Researcher: The target is a bacterial 4-oxalocrotonate tautomerase, and the site is a mostly helical surface with an adjoining loop. The binder is a nanobody.

Target sequence: MPYLNIKVSGEPSQAICEDVARTLTSLTAELLGKKPELTAVVVESVPVGRWFIGGASLASKDTSSFYLEIKITCGTNTKQQKAEYIRAIFSAMEGLLGKQDEASYIVIHEVNADAWGYQGMTQEYRFIAASNSVGGKL

Starting nanobody: ELQLVESGGGLVQAGGSLTVSCAASGFKFRYSVVGWSRQAPGKERELVAYINIFGETDYEDTVKGRFTISRDNAKNTLYLQMNSLKPEDTAMYYCARVELHTKRPLYWGQGTQVTVSG

The two are predicted to dock like this:
């Protein structure tokens, strides 16, 4: 169901990457109600000399940053859930990665149900199929 | 504003027990790694114990089996139960937000004094 891509500055160890993925999966389930077994997380590292904030590299600023993109289906989460998710993720990343530049972004991409899916089916198809299995007779 | 307020310090005899606590506000305690550091006179501050968002704990070797860290997320409170206290445990005890893999404090409070008399 949700797909998460996180960029982390520097060269995080495998142990850090595993903790990041575990934490993202757990908070996405707790705060957005997504199934952990269907939550995919990709962790990418980016050298501090290739990441710029305010025109200066993270190397020259002597700071760290992360960038999280998460894709979810439109209309499946409230504004309050999304706001709490953003707050919780930033706090959790500070605990895993240390102090982060304030310009570390979390983006929630809400995708129309007919425009994405898993296992070869759109999310819209899965919603219609589930509704028909409950109320398919007239 | 971010605050960590320690309490429960005091004077205790060697072999005794004491619980210190920390009230947290101004940040998402539930989603933070938190712990206790201590600083003895003339020494550097050292991390004693920490607890992650899943409730998993780790301890400095000299306190293992004697100290127990715990958290109450509903009350935004961190605890340290200290048993079998020794004079060498005498220190200022600080509550801290912790970076898990470096064990570095991100922020810490004013501290509470624990004094163990022999």

Modeller: Every structure and binding outcome here is computed rather than measured. Numbering runs sequentially along each chain, without an antibody scheme.

Researcher: The first round changes binder Ile53 to Asp and Phe54 to Leu, in CDR2. Where does that stand against the start?

Modeller: Far behind in predicted binding. Originally, Ile53 grazes target Thr23, and Phe54 rests against target Arg22 and Ser26. The variant cannot be placed reliably, and neither substitution can be blamed alone. The start remains the current lead.

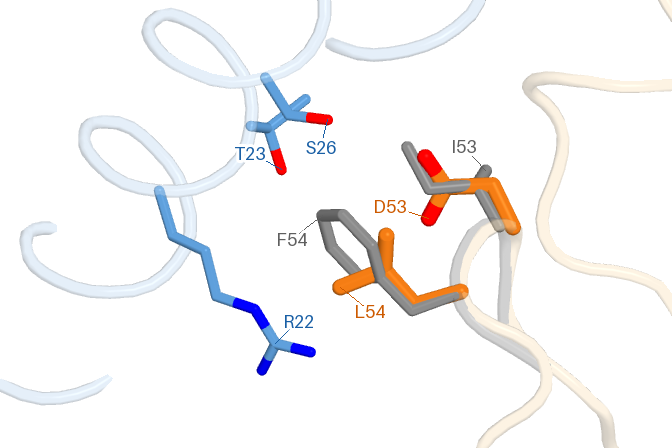
Ile53 to Asp and Phe54 to Leu overlaid on the earlier pose, with old side chains gray, new ones orange, and target Arg22, Thr23 and Ser26 blue. Each close-up shows one of several predicted models, with close polar atoms joined by dashes; only those that persist from model to model count as bonds in the text.

Researcher: Does Glu99 to Asp, in CDR3, do anything to binding?

Modeller: Yes, it is predicted to weaken it greatly. Glu99 lies against target Leu97 and Gly98, where a helix ends, while the variant has no dependable pose. Asp keeps the charge but is one carbon shorter, suggesting that reach matters.

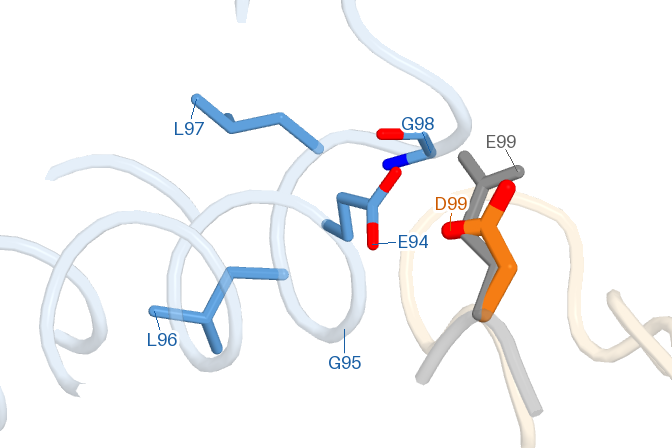
Glu99 to Asp, beside target residues Glu94 through Gly98.

Researcher: With binder Glu99 to Tyr, is binding increased, decreased or unchanged?

Modeller: Decreased, in the prediction. Tyr keeps target Gly98 but loses Leu97. Binder His101 picks up that leucine but loses target Ala15 and its hydrogen bond to target Asp19, while binder Leu106 leaves target Gly98. The bulky ring may displace the loop.

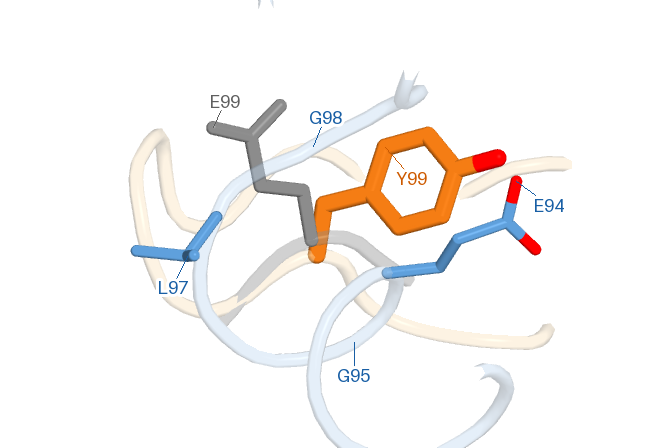
Glu99 to Tyr, with target Glu94, Gly95, Leu97 and Gly98.

Researcher: Is Leu106 to Ala, also in CDR3, enhancing, neutral or detrimental for affinity?

Modeller: Strongly detrimental, as modelled. Leu106 covers target Glu94 and Gly98, and no credible complex emerges with Ala. A methyl group is probably too small to fill that space.

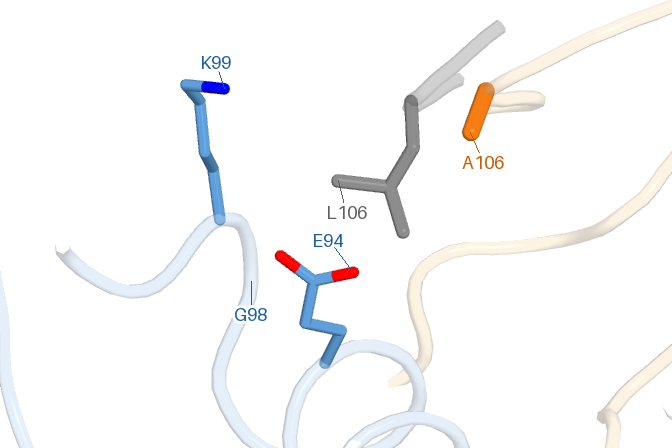
Leu106 to Ala, near target Glu94, Gly98 and Lys99.

Researcher: Rank Lys28 to Thr in CDR1, plus Phe54 to Leu in CDR2, against the current lead.

Modeller: The current lead is expected to bind more strongly. Lys28 lies against target Ser91 and the like-charged Arg87, whereas Thr only skims them. Leu54 keeps target Arg22 but loses Ser26. Binder Tyr31 gains a backbone hydrogen bond to target Ser91, but binder His101 and Leu106 lose target Ala15 and Gly98, respectively. Lost packing may outweigh any relief from repulsion, though this round cannot separate the substitutions.

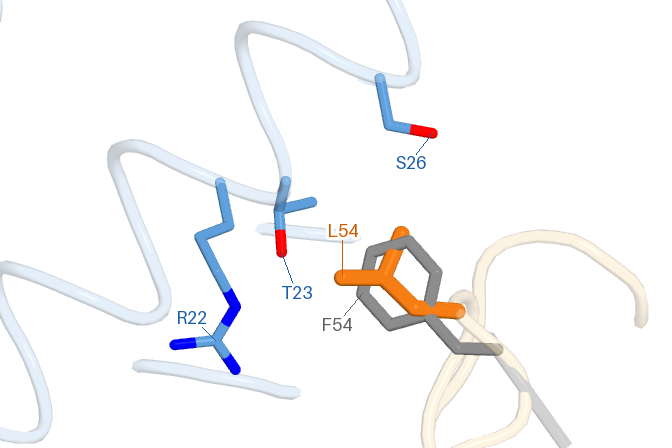
Phe54 to Leu, with target Arg22, Thr23 and Ser26.

Researcher: Where does the binder stand with Tyr31 to Ile and Ile53 to Gln?

Modeller: Far behind the current lead, by prediction. Tyr31, in CDR1, nestles against target Leu27, Leu31 and Ala88 and hydrogen-bonds to target Glu30, while Ile53 only brushes target Thr23. The variant's placement is uncertain. Losing the ring and hydroxyl is a plausible cause, but Gln53 may contribute.

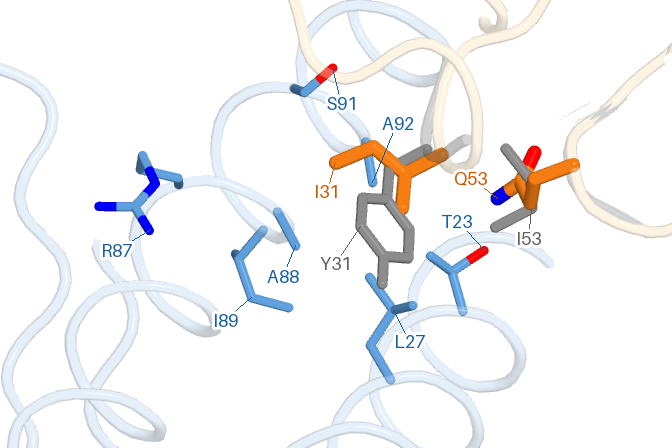
Tyr31 to Ile and Ile53 to Gln overlaid on the earlier pose, with target residues including Thr23, Leu27 and Ala88.

Researcher: Does pairing binder Tyr31 to Phe with Glu99 to Arg affect binding?

Modeller: Yes, computed binding falls sharply, leaving no trustworthy pose. Phe lacks the hydroxyl that bonds to target Glu30, and Arg puts a longer, oppositely charged side chain at the position beside target Leu97 and Gly98. Either could be responsible.

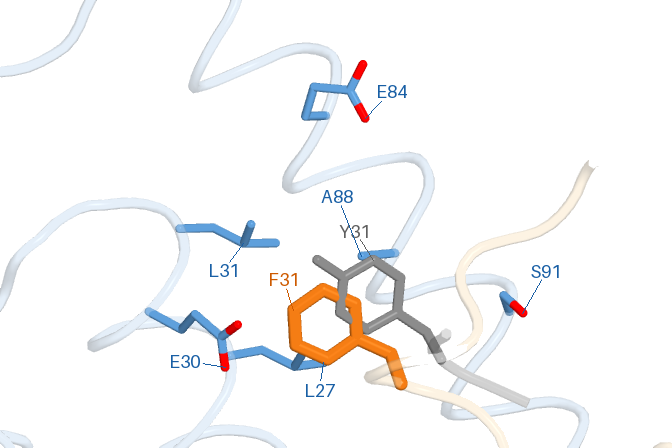
Tyr31 to Phe, with target residues including Leu27, Glu30, Leu31 and Ala88.

Researcher: How would you classify binding after binder Glu56 to Lys and Arg97 to Phe?

Modeller: Greatly decreased, the predictions say. Glu56, in CDR2, forms a salt bridge with target Arg22. Arg97, in CDR3, forms one with target Glu94 and hydrogen-bonds to target Ser91. The variant finds no convincing fit, plausibly because neither charge pair can form.

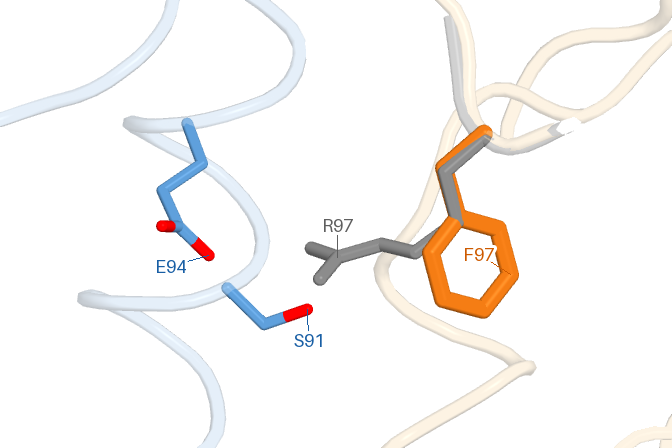
Arg97 to Phe overlaid on the earlier pose, with target Ser91 and Glu94.

Researcher: Are Arg97 to Lys and His101 to Ile, together in CDR3, enhancing, neutral or detrimental?

Modeller: Highly detrimental to predicted affinity, with the new contacts unresolved. Lys keeps the charge but may not span target Ser91 and Glu94 as Arg does. His101 touches target Ala15 and Ile16 and hydrogen-bonds to target Asp19, a bond that Ile's side chain cannot make. Each substitution's share is unknown.

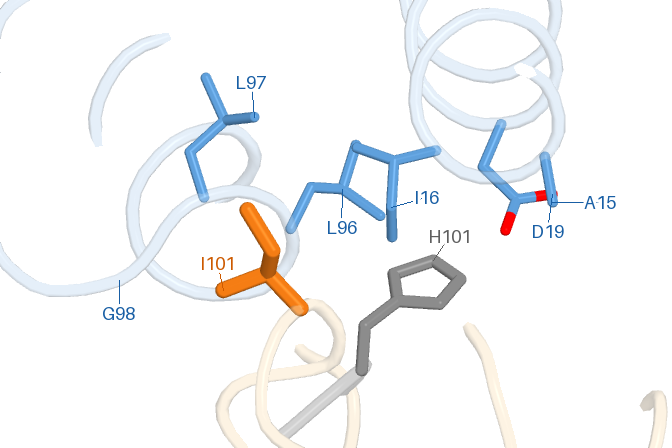
His101 to Ile, with target residues including Ala15, Ile16 and Asp19.

Researcher: Which binds more strongly, the current lead or its Glu56 to Phe variant?

Modeller: The current lead, by a wide predicted margin. The variant has no reliable placement. Phe cannot form the salt bridge to target Arg22, which suggests that an aromatic ring is a poor replacement for the acid here.

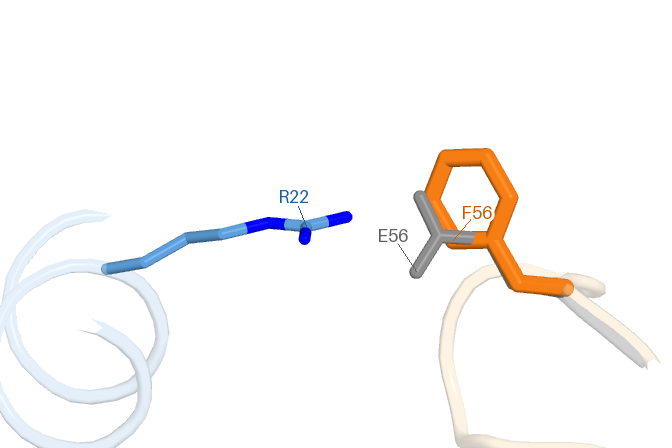
Glu56 to Phe overlaid on the earlier pose, with target Arg22.

Researcher: Where does Pro105 to Leu, in CDR3, stand?

Modeller: Ahead in predicted binding, so it becomes the current lead. Neither residue touches the target consistently, so contacts do not explain the gain. Removing proline's backbone constraint might help neighbouring binder Leu106 settle.

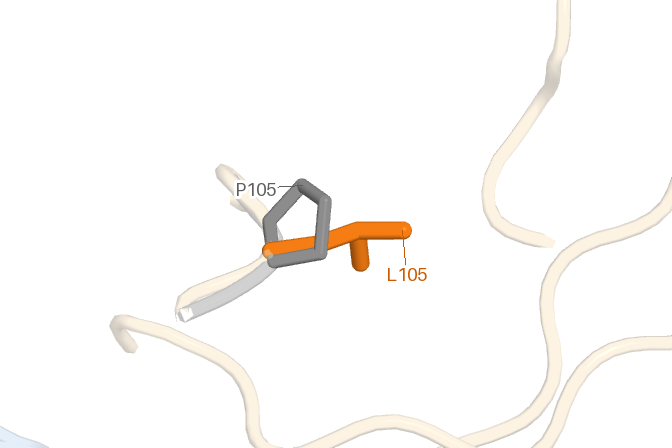
Pro105 to Leu, with no target residue close enough to draw.

Researcher: With Leu105 carried forward, does binder Glu56 to Arg change anything?

Modeller: Yes, it greatly weakens modelled binding, and no clear pose remains. A positive charge replaces the partner of target Arg22, probably turning attraction into repulsion. The Lys and Phe variants also fit a need for an acid here.

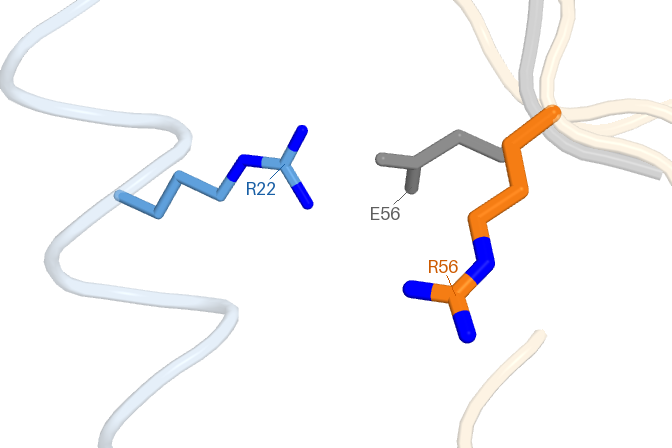
Glu56 to Arg overlaid on the earlier pose, with target Arg22.

Researcher: For binder Phe54 to Leu alone, is binding increased, decreased or unchanged?

Modeller: Decreased, as computed. Leu again keeps target Arg22 and loses Ser26, and a new contact between binder Ile53 and target Ala92 does not compensate. The broad ring seems to cover this helix better, which may also account for the earlier loss alongside Thr28.

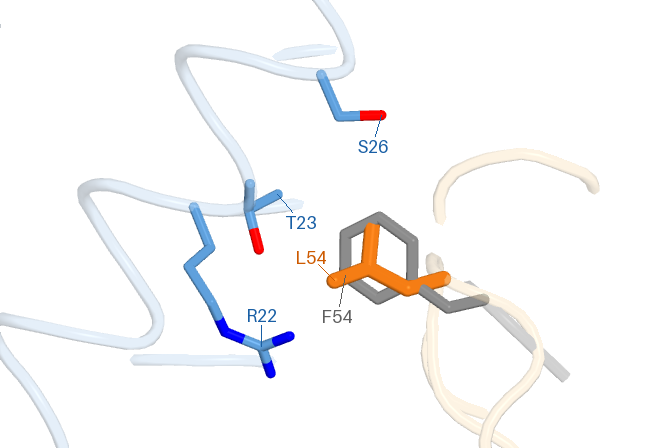
Phe54 to Leu, beside target Arg22, Thr23 and Ser26.

Researcher: How would you classify the effect on affinity of binder Lys28 to Thr with Asn52 to Asp?

Modeller: Enhancing, in the prediction, and both join the current lead. In the preceding lead, Lys28 has a salt bridge to target Glu84, a backbone hydrogen bond to target Ser91, and packing against that serine and the like-charged target Arg87. Thr retains just the Ser91 packing. Position 52, in CDR2, makes no lasting target contact before or after. Reduced repulsion or an indirect effect of Asp52 could explain the gain, but neither is isolated.

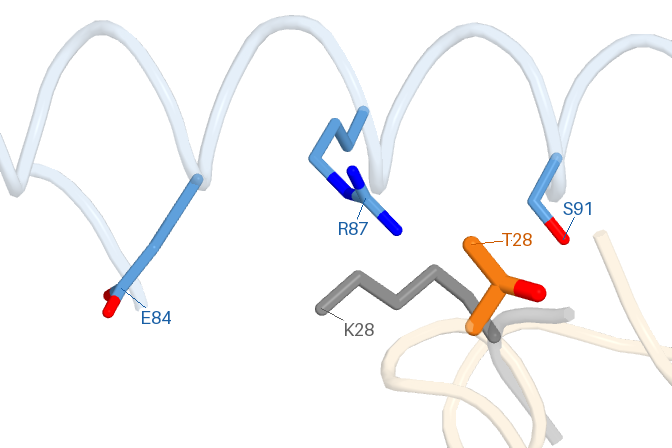
Lys28 to Thr, with target Glu84, Arg87 and Ser91.

Researcher: Rank Leu100 to Lys, in CDR3, against the current lead.

Modeller: The variant is predicted to bind more strongly and is kept. The backbone hydrogen bond with target Gly95 persists, while packing against target Leu96 gives way to a salt bridge with target Asp19. That charge pair appears worth more than the hydrophobic contact.

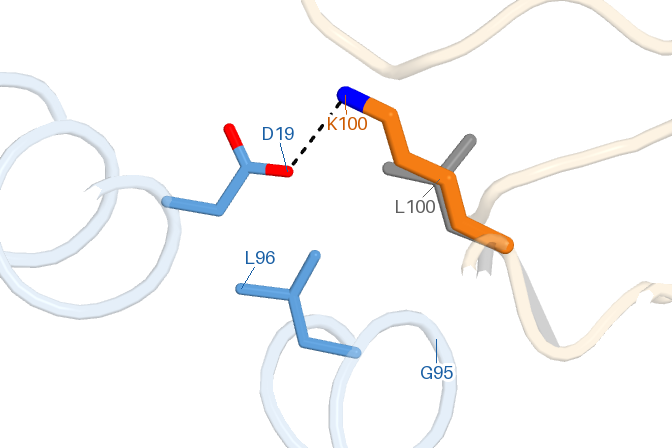
Leu100 to Lys, with target Asp19, Gly95 and Leu96.

Researcher: Which design is best overall?

Modeller: The one carrying Lys28 to Thr, Asn52 to Asp, Leu100 to Lys and Pro105 to Leu. It ranks far above the start in predicted binding, and its interface is modelled with confidence.

Its sequence: ELQLVESGGGLVQAGGSLTVSCAASGFTFRYSVVGWSRQAPGKERELVAYIDIFGETDYEDTVKGRFTISRDNAKNTLYLQMNSLKPEDTAMYYCARVEKHTKRLLYWGQGTQVTVSG

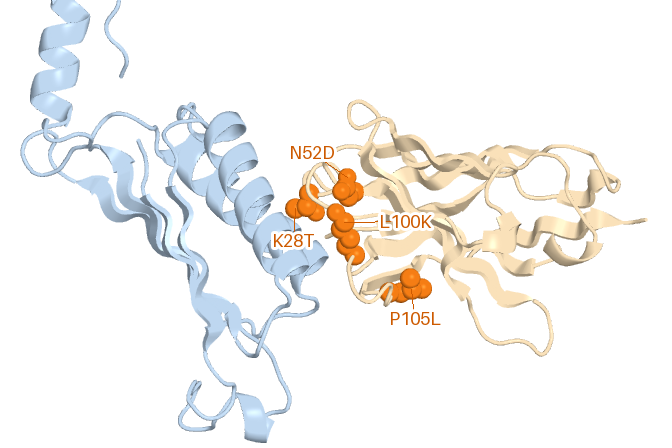
The final complex, with the target pale blue, the binder pale orange, and side chains that differ from the start as orange spheres.

Researcher: What does this target want from a binder?

Modeller: The predictions favor complementary charges: binder Glu56 opposite target Arg22, and binder Arg30, Arg97 and Lys100 opposite target Glu30, Glu94 and Asp19, respectively. Arg30 is never varied, and Arg97 changes only alongside other substitutions.

They also favor aromatic rings on the helices, with binder Tyr31 against target Leu27, Leu31 and Ala88, and binder Phe54 across target Arg22, Thr23 and Ser26. In CDR3, they favor Glu99's reach and Leu106's bulk near target Gly98, and His101's hydrogen bond to target Asp19. Binder Leu105 and the Thr28 and Asp52 pair are preferred for less certain reasons.

On the binder, they argue against removing the acid at 56, trading the ring at 54 for Leu, shortening or enlarging Glu99, and trimming Leu106.